The target was a DUF5675 domain-containing protein from bacteria.

Target sequence: MKRYVNIFRTKRSDHGTEGILSVGNFSCFTLELPWKDNQPNISCIPEGTYPVSIRISPKYNKVYHVSNVEGRKHILIHSGNLAGNVSKGLKTHVQGCILLGKYRGILVNQKAVLYSRPTVSAFMLFLDFEPFELIIHEAF

Starting nanobody (VHH), numbered sequentially along the chain: EVQLVESGGGQVETGGSLRLSCQASGSTRKLIVEAWFRQRPGKEREFVATIQYPDGYPTYGSSVKGRFTISRDNAKSTVYLQMNSLKPEDTAVYYCYAKRSKKNSWGQGTQVTVSS

A model of the two together, with the target as the first chain:
Amino acid sequence: MKRYVNIFRTKRSDHGTEGILSVGNFSCFTLELPWKDNQPNISCIPEGTYPVSIRISPKYNKVYHVSNVEGRKHILIHSGNLAGNVSKGLKTHVQGCILLGKYRGILVNQKAVLYSRPTVSAFMLFLDFEPFELIIHEAF
Amino acid sequence: EVQLVESGGGQVETGGSLRLSCQASGSTRKLIVEAWFRQRPGKEREFVATIQYPDGYPTYGSSVKGRFTISRDNAKSTVYLQMNSLKPEDTAVYYCYAKRSKKNSWGQGTQVTVSS
């Protein structure tokens, strides 16, 4: 049986694309870069359905990798707090990856997700590191 | 495509209950997820609850967990939101949402008003 994980993007700004991840009884907040026409390194990825599986990363060890994104590579679901518009001088911890957090908050005068590392760990454990289909919804 | 029609909104006193319905029609065979969102006065749209296919597992927003229950009647192609222990801050327009393959659908919204 194929497992579906949903991300509902609910707000966009120069501080990032804010969303909510849900699967079964698990939910958390997401943060991605603003939409910049799918340009590598500066944009969140398009809405759509993507296969996701575990990869080994030197930085993150076991990490979920989002595949089949047109024109993009190395899209991960990982820990971090900020995903701001760098062309406007805002900070980012990602170049297209998806950040998870238990809380929304403010860091360095930017919208952020908080408690990211424990949230990513809880997410991966909830799924028992199994592959899944990610559905990204523009729910503005 | 999928068309969604909400019903069951109205006015209720604090502590009361309402049950919202979202009837889906059209090409409903390949639904992946259905959800409820709401927009409170002066606020952005926020997530309330989801129900996933095929396992029917629900997810809830933190402000409604323990008070709201999402469920589905497959024979009627209808998703419900049972809202108990209502508070004035639950006053909002509630929107049904559905995803099938590559298409999203939104309902028209139904007003819920909780008076103190």

All structures and binding effects described here were predicted by computation, and none was measured.

The first variant carried I32V in CDR1, and predicted binding was essentially unchanged. The starting design could not be placed reliably on the target, so there were no old contacts to compare. In the variant, the binder's Val32, one methylene shorter than isoleucine, made no lasting contact with the target. The starting design remained the best design so far.

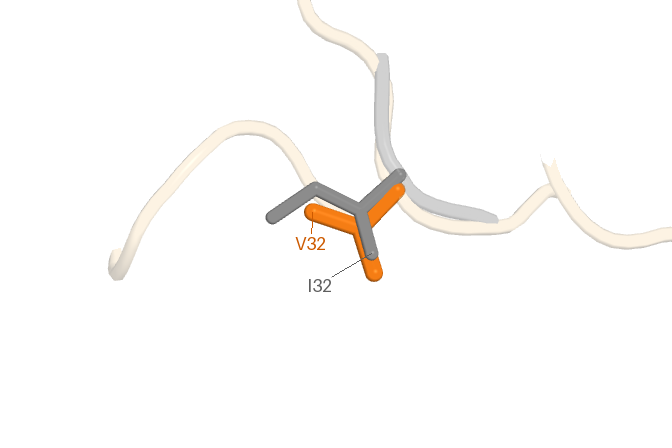
I32V, with the old binder overlaid on the new pose and no target residue near enough to draw; in close-ups the old side chain is gray, the new one orange and target residues blue. In every panel, a dashed line is a polar contact in that particular model; some don't hold up in repeat predictions, and the text doesn't count them.

I32S, at the same position, also left predicted binding about the same. Serine replaced a branched hydrocarbon with a small hydroxyl side chain, but the binder's placement stayed uncertain, and the mutation was not kept.

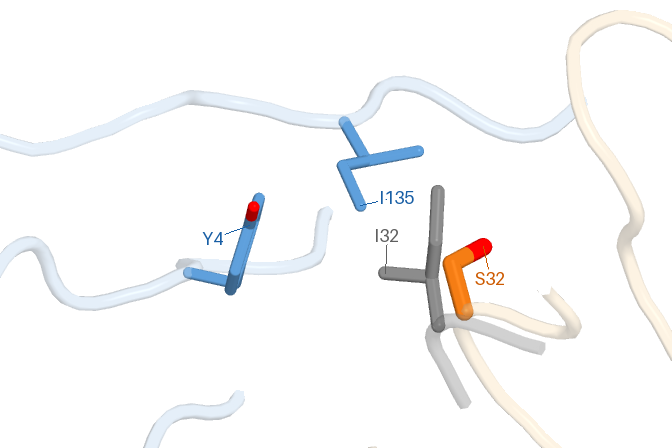
I32S, shown with the target's Tyr4 and Ile135.

Y97S in CDR3 was predicted to destabilize the complex. Neither design had a dependable binding mode, so no particular lost contact could be blamed. Removing a large aromatic ring may simply have left less surface to bury. The binder kept Tyr97.

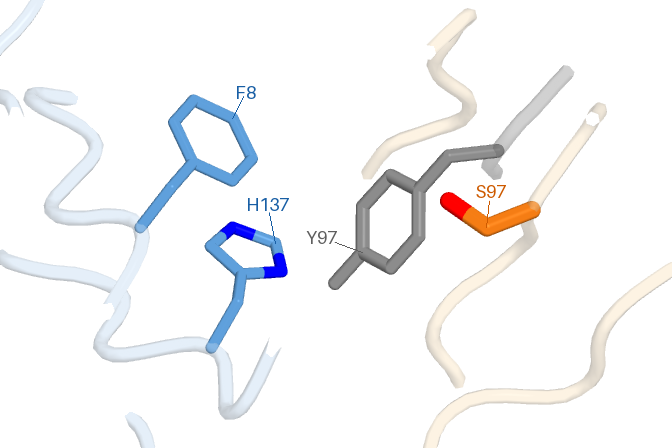
Y97S, shown with the target's Phe8 and His137.

V33Y/P58G/T59V combined one CDR1 mutation with two in CDR2, and predicted binding was reduced. The set added a bulky ring, loosened the backbone and removed a hydroxyl all at once. With the placement still unresolved, their effects could not be separated, and all three were dropped.

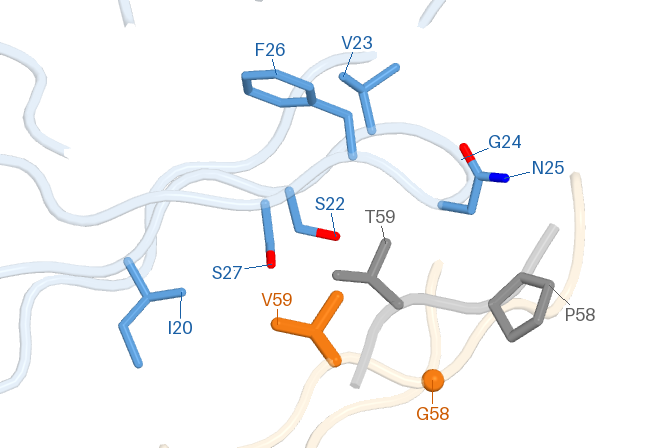
P58G and T59V, shown with the target's Ile20 and Ser22 through Ser27.

T59W, made on its own in CDR2, likewise reduced predicted binding. Tryptophan needs far more room than threonine, but there was no trustworthy model in which to look for a clash. The binder retained Thr59.

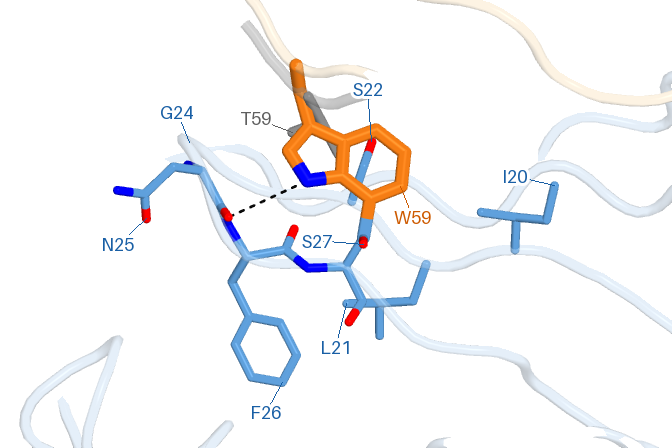
T59W, shown with the target's Ile20 through Ser22 and Gly24 through Ser27.

With Y97R in CDR3, the complex was predicted to be less stable. The docking again remained uncertain. Since neither a small polar residue nor a long charged one had matched tyrosine, the aromatic ring seemed to matter here. The starting design was still the best design so far.

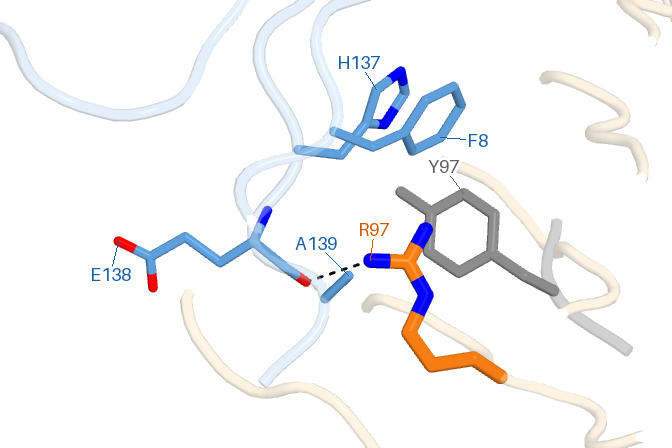
Y97R, shown with the target's Phe8, His137, Glu138 and Ala139.

N104Y in CDR3 greatly improved predicted binding. The nanobody now settled into a well-defined position, with its Tyr104 lying against the target's Glu138 and Ala139, near the C-terminus. A tyrosine ring offers a broad face to an alanine methyl group and the aliphatic part of a glutamate, which the short, polar asparagine probably could not cover. This variant became the best design so far.

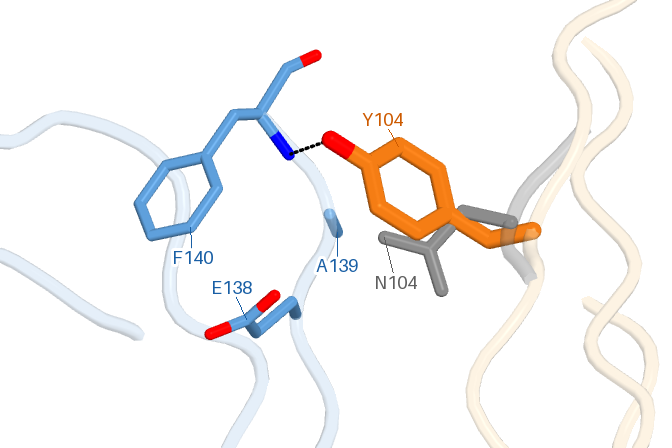
N104Y, with the old binder overlaid on the new pose, shown with the target's Glu138, Ala139 and Phe140.

Adding V33M in CDR1 left predicted binding effectively unchanged. The binder's Val33 already touched the target's Phe8 and His137, and methionine met the same two rings. The binder's Thr59 picked up some packing against the target's Ser22, to no net benefit. A small hydrophobic residue appeared sufficient at position 33, and valine stayed.

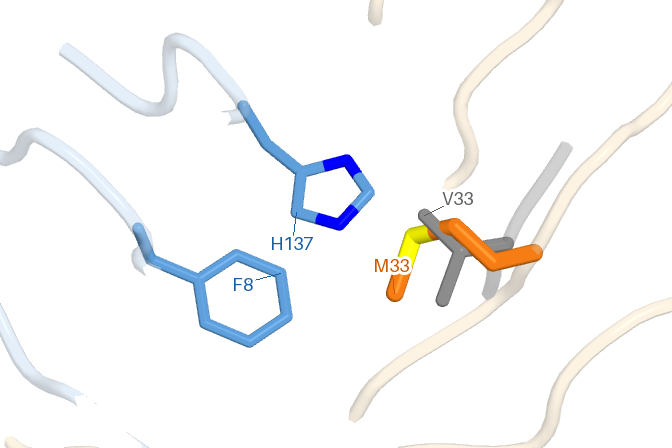
V33M, shown with the target's Phe8 and His137.

R100W in CDR3 was predicted to stabilize the complex. Neither the binder's old arginine nor its new tryptophan engaged the target consistently, so the contacts did not explain the gain. An indirect effect on the shape or charge of the loop was possible. The mutation was carried forward with N104Y in the best design so far.

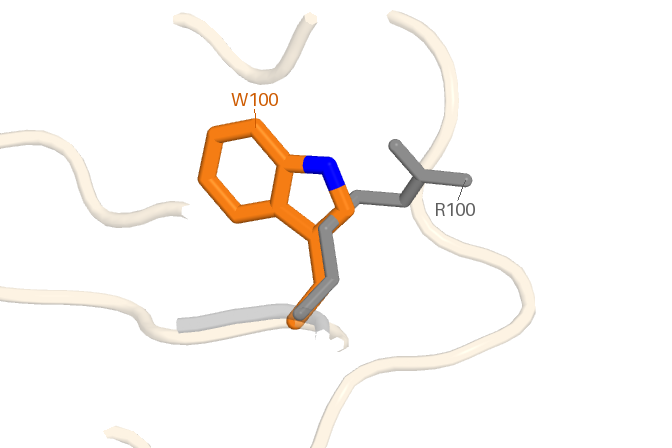
R100W, with no target residue near enough to draw.

T59K/Y97F/Y104H, spanning CDR2 and CDR3, sharply reduced predicted binding. Beforehand, the binder's Thr59 had hydrogen-bonded to the target's Ser22 and rested against Val23 and Gly24. The binder's Tyr97 had contacted the target's Phe8 and Ala139 and hydrogen-bonded to the backbone of Glu138, while its Tyr104 covered Glu138 and Ala139. Afterwards the nanobody could no longer be placed with confidence. Lysine is much longer than threonine, phenylalanine lacks tyrosine's hydroxyl, and histidine has a smaller, more polar ring. Any of these could have contributed, and none was kept.

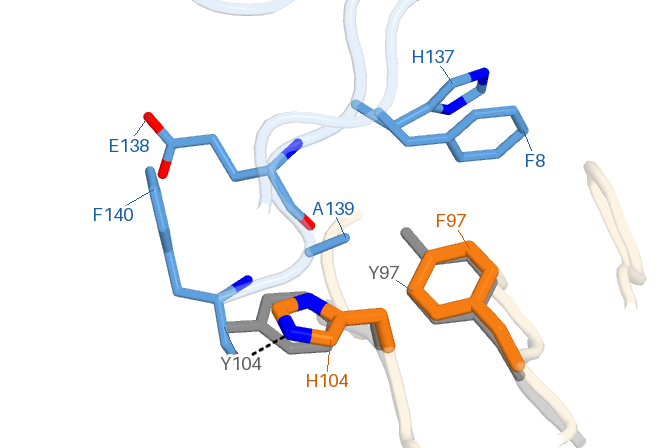
Y97F and Y104H, shown with the target's Phe8 and His137 through Phe140.

T59L alone was predicted to destabilize the complex severely. Leucine could not reproduce the hydrogen bond from the binder's Thr59 to the target's Ser22, and the defined binding mode disappeared altogether. Its greater bulk probably also fitted poorly against the target's Val23 and Gly24, where the two chains came close. The site seemed to call for a compact side chain with a hydroxyl, and threonine was retained.

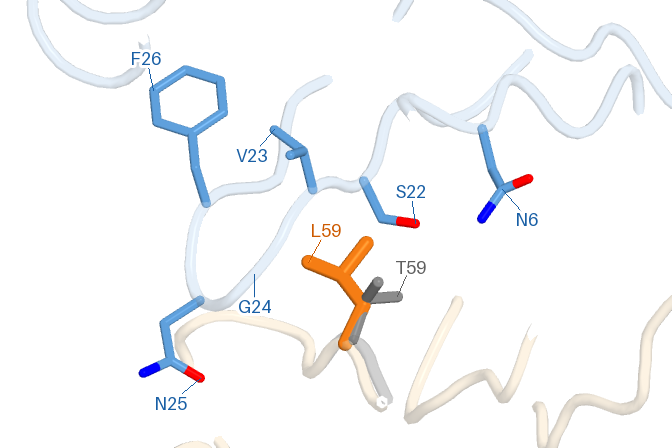
T59L, with the variant overlaid on the earlier design's pose, shown with the target's Asn6 and Ser22 through Phe26.

Predicted binding was also much reduced by T50I in CDR2. The binder's Thr50 had sat against the target's Phe8, and isoleucine kept that contact while reaching Asn6 as well. The binder's Arg45 even gained a hydrogen bond to the backbone of the target's Thr10. However, the binder's Phe47 lost the target's Phe8, and its Thr59 lost both the hydrogen bond to Ser22 and the contact with Val23. The larger side chain apparently disturbed the fit of neighbors that mattered more than the new contacts. The mutation was discarded.

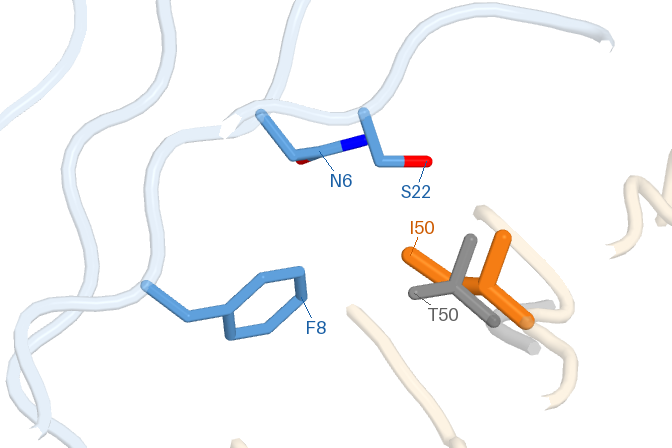
T50I, shown with the target's Asn6, Phe8 and Ser22.

Y104N restored the original CDR3 residue and strongly reduced predicted binding. The binder's Asn104 had no persistent partner, so the tyrosine's contacts with the target's Glu138 and Ala139 were gone. The effects spread across the interface. The binder's Thr50 left the target's Phe8, its Tyr60 lost a backbone-to-backbone hydrogen bond with the target's Gly24, and its Ser62 lost a backbone hydrogen bond to the target's Ser27. A new contact between the binder's Tyr97 and the target's His137 did not compensate. Tyr104 thus appeared to help seat the whole nanobody, and it stayed.

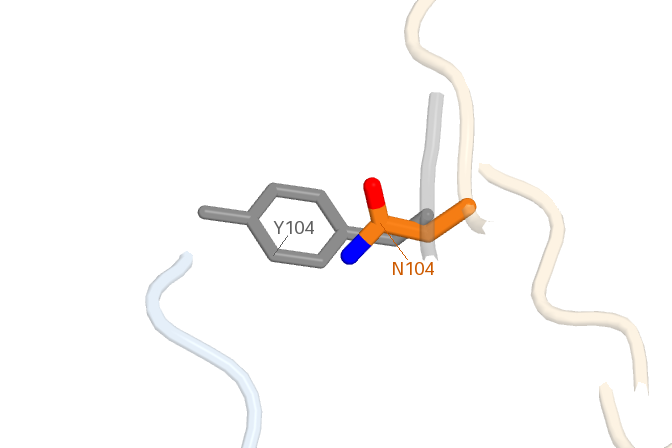
Y104N, with the old binder overlaid on the new pose and no target residue near enough to draw.

For P58G in CDR2, the prediction was a large destabilization of the complex. The binder's Pro58 only grazed the target's Gly24, as did the glycine, so direct contact hardly changed. Yet the hydrogen bonds from the binder's Tyr60 and Ser62 to the target's Gly24 and Ser27 were lost, along with one from the binder's Trp106 to the backbone of the target's Phe140. Proline restricts the backbone and glycine frees it, so Pro58 probably held the following segment in shape for those nearby bonds. It was kept.

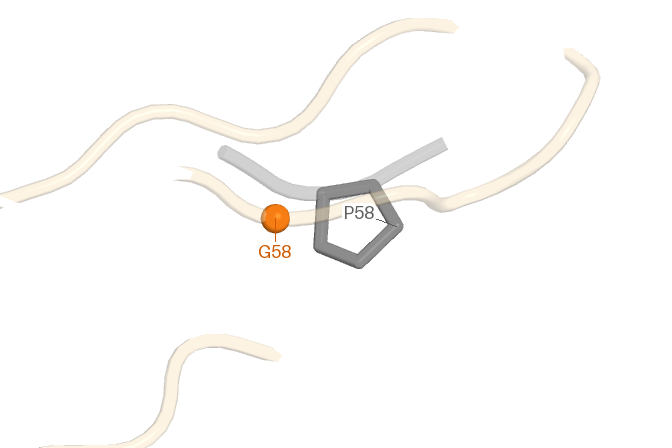
P58G, with no target residue near enough to draw.

I32S/Q52L/D55Q, across CDR1 and CDR2, improved predicted binding. The binder's Leu52 gave up the glutamine's hydrogen bond to the target's Asn6 and instead nestled against Tyr4 and Ile135, two strand residues well suited to a hydrophobic partner. The binder's Tyr57 also came to lie against the target's Tyr4. The binder's Ile32 and Asp55 had only brushed the target's His137 and Tyr4, respectively, and neither replacement held a contact. Meanwhile, the binder's Val33 lost the target's Phe8, and its Trp106 lost the hydrogen bond to the target's Phe140. The new hydrophobic cluster was a plausible source of the gain, but Q52L was not tested alone. All three mutations entered the best design so far.

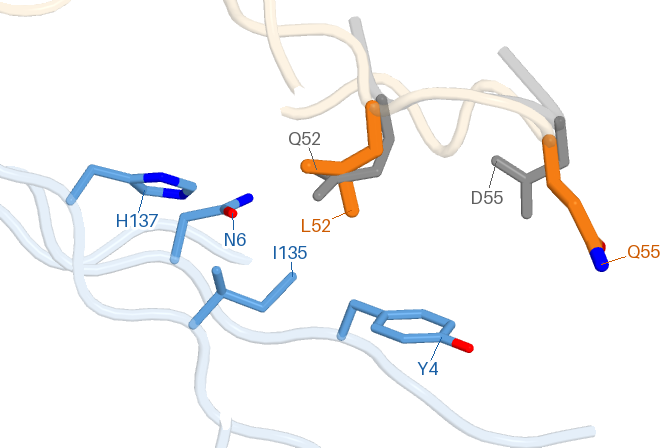
Q52L and D55Q, shown with the target's Tyr4, Asn6, Ile135 and His137.

T59A/K102D/Y104R, in CDR2 and CDR3, reduced predicted binding. The binder's Ala59 lost the threonine's hydrogen bond and packing along the target's Ser22 to Gly24, and only skimmed Ile20 and Ser27. The binder's Lys102 had lain against the target's Glu47, whereas aspartate, carrying the same charge as that glutamate, found no partner. The binder's new Arg104 exchanged the tyrosine's packing for a salt bridge with the target's Glu47 and hydrogen bonds to the backbone of Glu138 and Phe140.

The nanobody also shifted, bringing its Val33 onto the target's Phe8 and its Phe37 onto Thr10 and Ala139. The binder's Phe47 left the target's Ser22, and its Glu44 lost a salt bridge with the target's own Arg104, while escaping the like charge of Glu18. The net loss could not be assigned to one mutation, and the set was not kept.

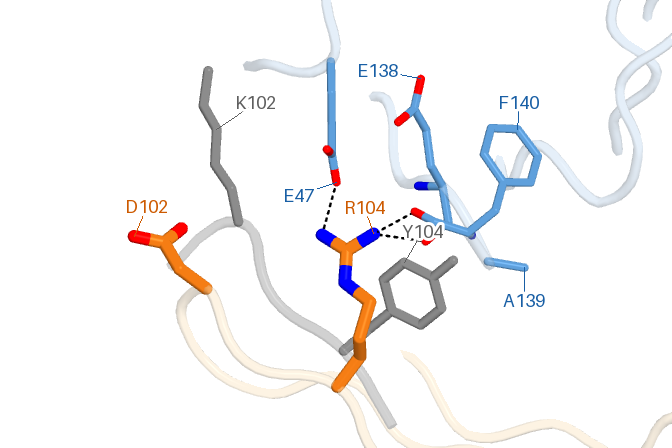
K102D and Y104R, shown with the target's Glu47, Glu138, Ala139 and Phe140.

K30L/Y53V/K103R altered one residue in each CDR, with no appreciable change in predicted binding. None of these binder positions was in regular contact with the target before or after, which was consistent with the neutral result. The mutations were not carried forward.

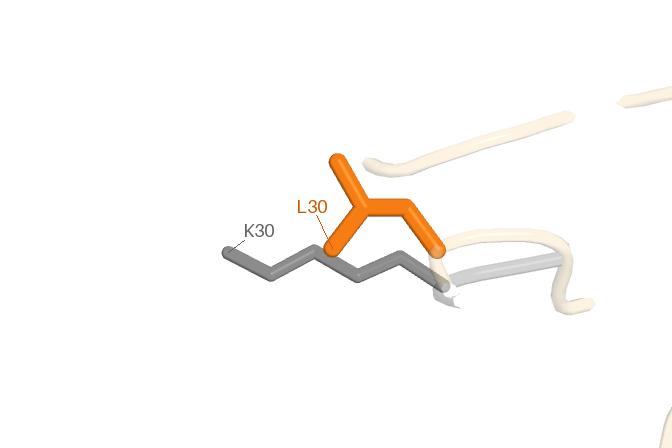
K30L, with no target residue near enough to draw.

The best design overall carried I32S/Q52L/D55Q/R100W/N104Y. Its predicted binding was greatly improved over the start, and its interface was modelled with confidence.

Final sequence: EVQLVESGGGQVETGGSLRLSCQASGSTRKLSVEAWFRQRPGKEREFVATILYPQGYPTYGSSVKGRFTISRDNAKSTVYLQMNSLKPEDTAVYYCYAKWSKKYSWGQGTQVTVSS

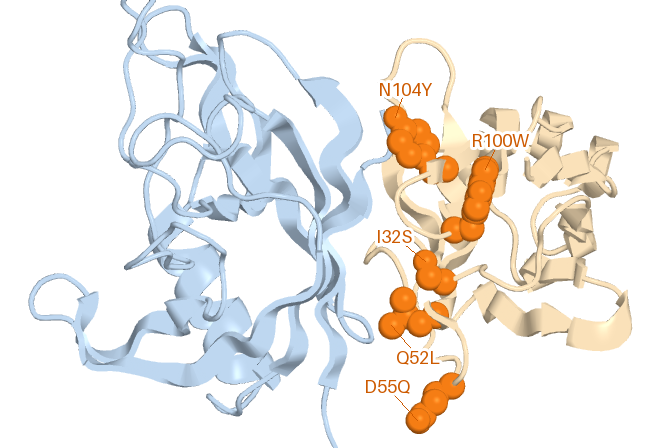
The whole final complex, with the target in pale blue, the binder in pale orange and the side chains that differ from the start as orange spheres.

The predictions favored a binder that covered the target's exposed strands and held on at both sides. At the center, the target's Phe8 was surrounded by the binder's Ala35, Phe37, Phe47, Thr50 and Tyr97, a largely nonpolar set that included framework residues. At the target's C-terminal end, Glu138 and Ala139 favored aromatic partners, with the clearest evidence for the binder's Tyr104, supported by Tyr97 and Trp106. On the other side, the target's Ser22 to Ser27 favored a small hydroxyl-bearing residue at binder position 59, the rigid Pro58 before it, and backbone hydrogen bonds from Tyr60 and Ser62.

Hydrophobic cover of the target's Tyr4 and Ile135 by the binder's Leu52 and Tyr57 also seemed favorable, as did Trp100, for reasons the contacts did not reveal. The modelled salt bridges, from the binder's Lys99 to the target's Glu47 and from the binder's Glu44 to the target's Lys11 and Arg104, suggested keeping those charges, though neither binder residue was mutated. The predictions argued against extra bulk at binder positions 50 and 59, glycine at 58, and trading away the tyrosines at 97 and 104, and they did not reward new contacts that came at the expense of the existing fit.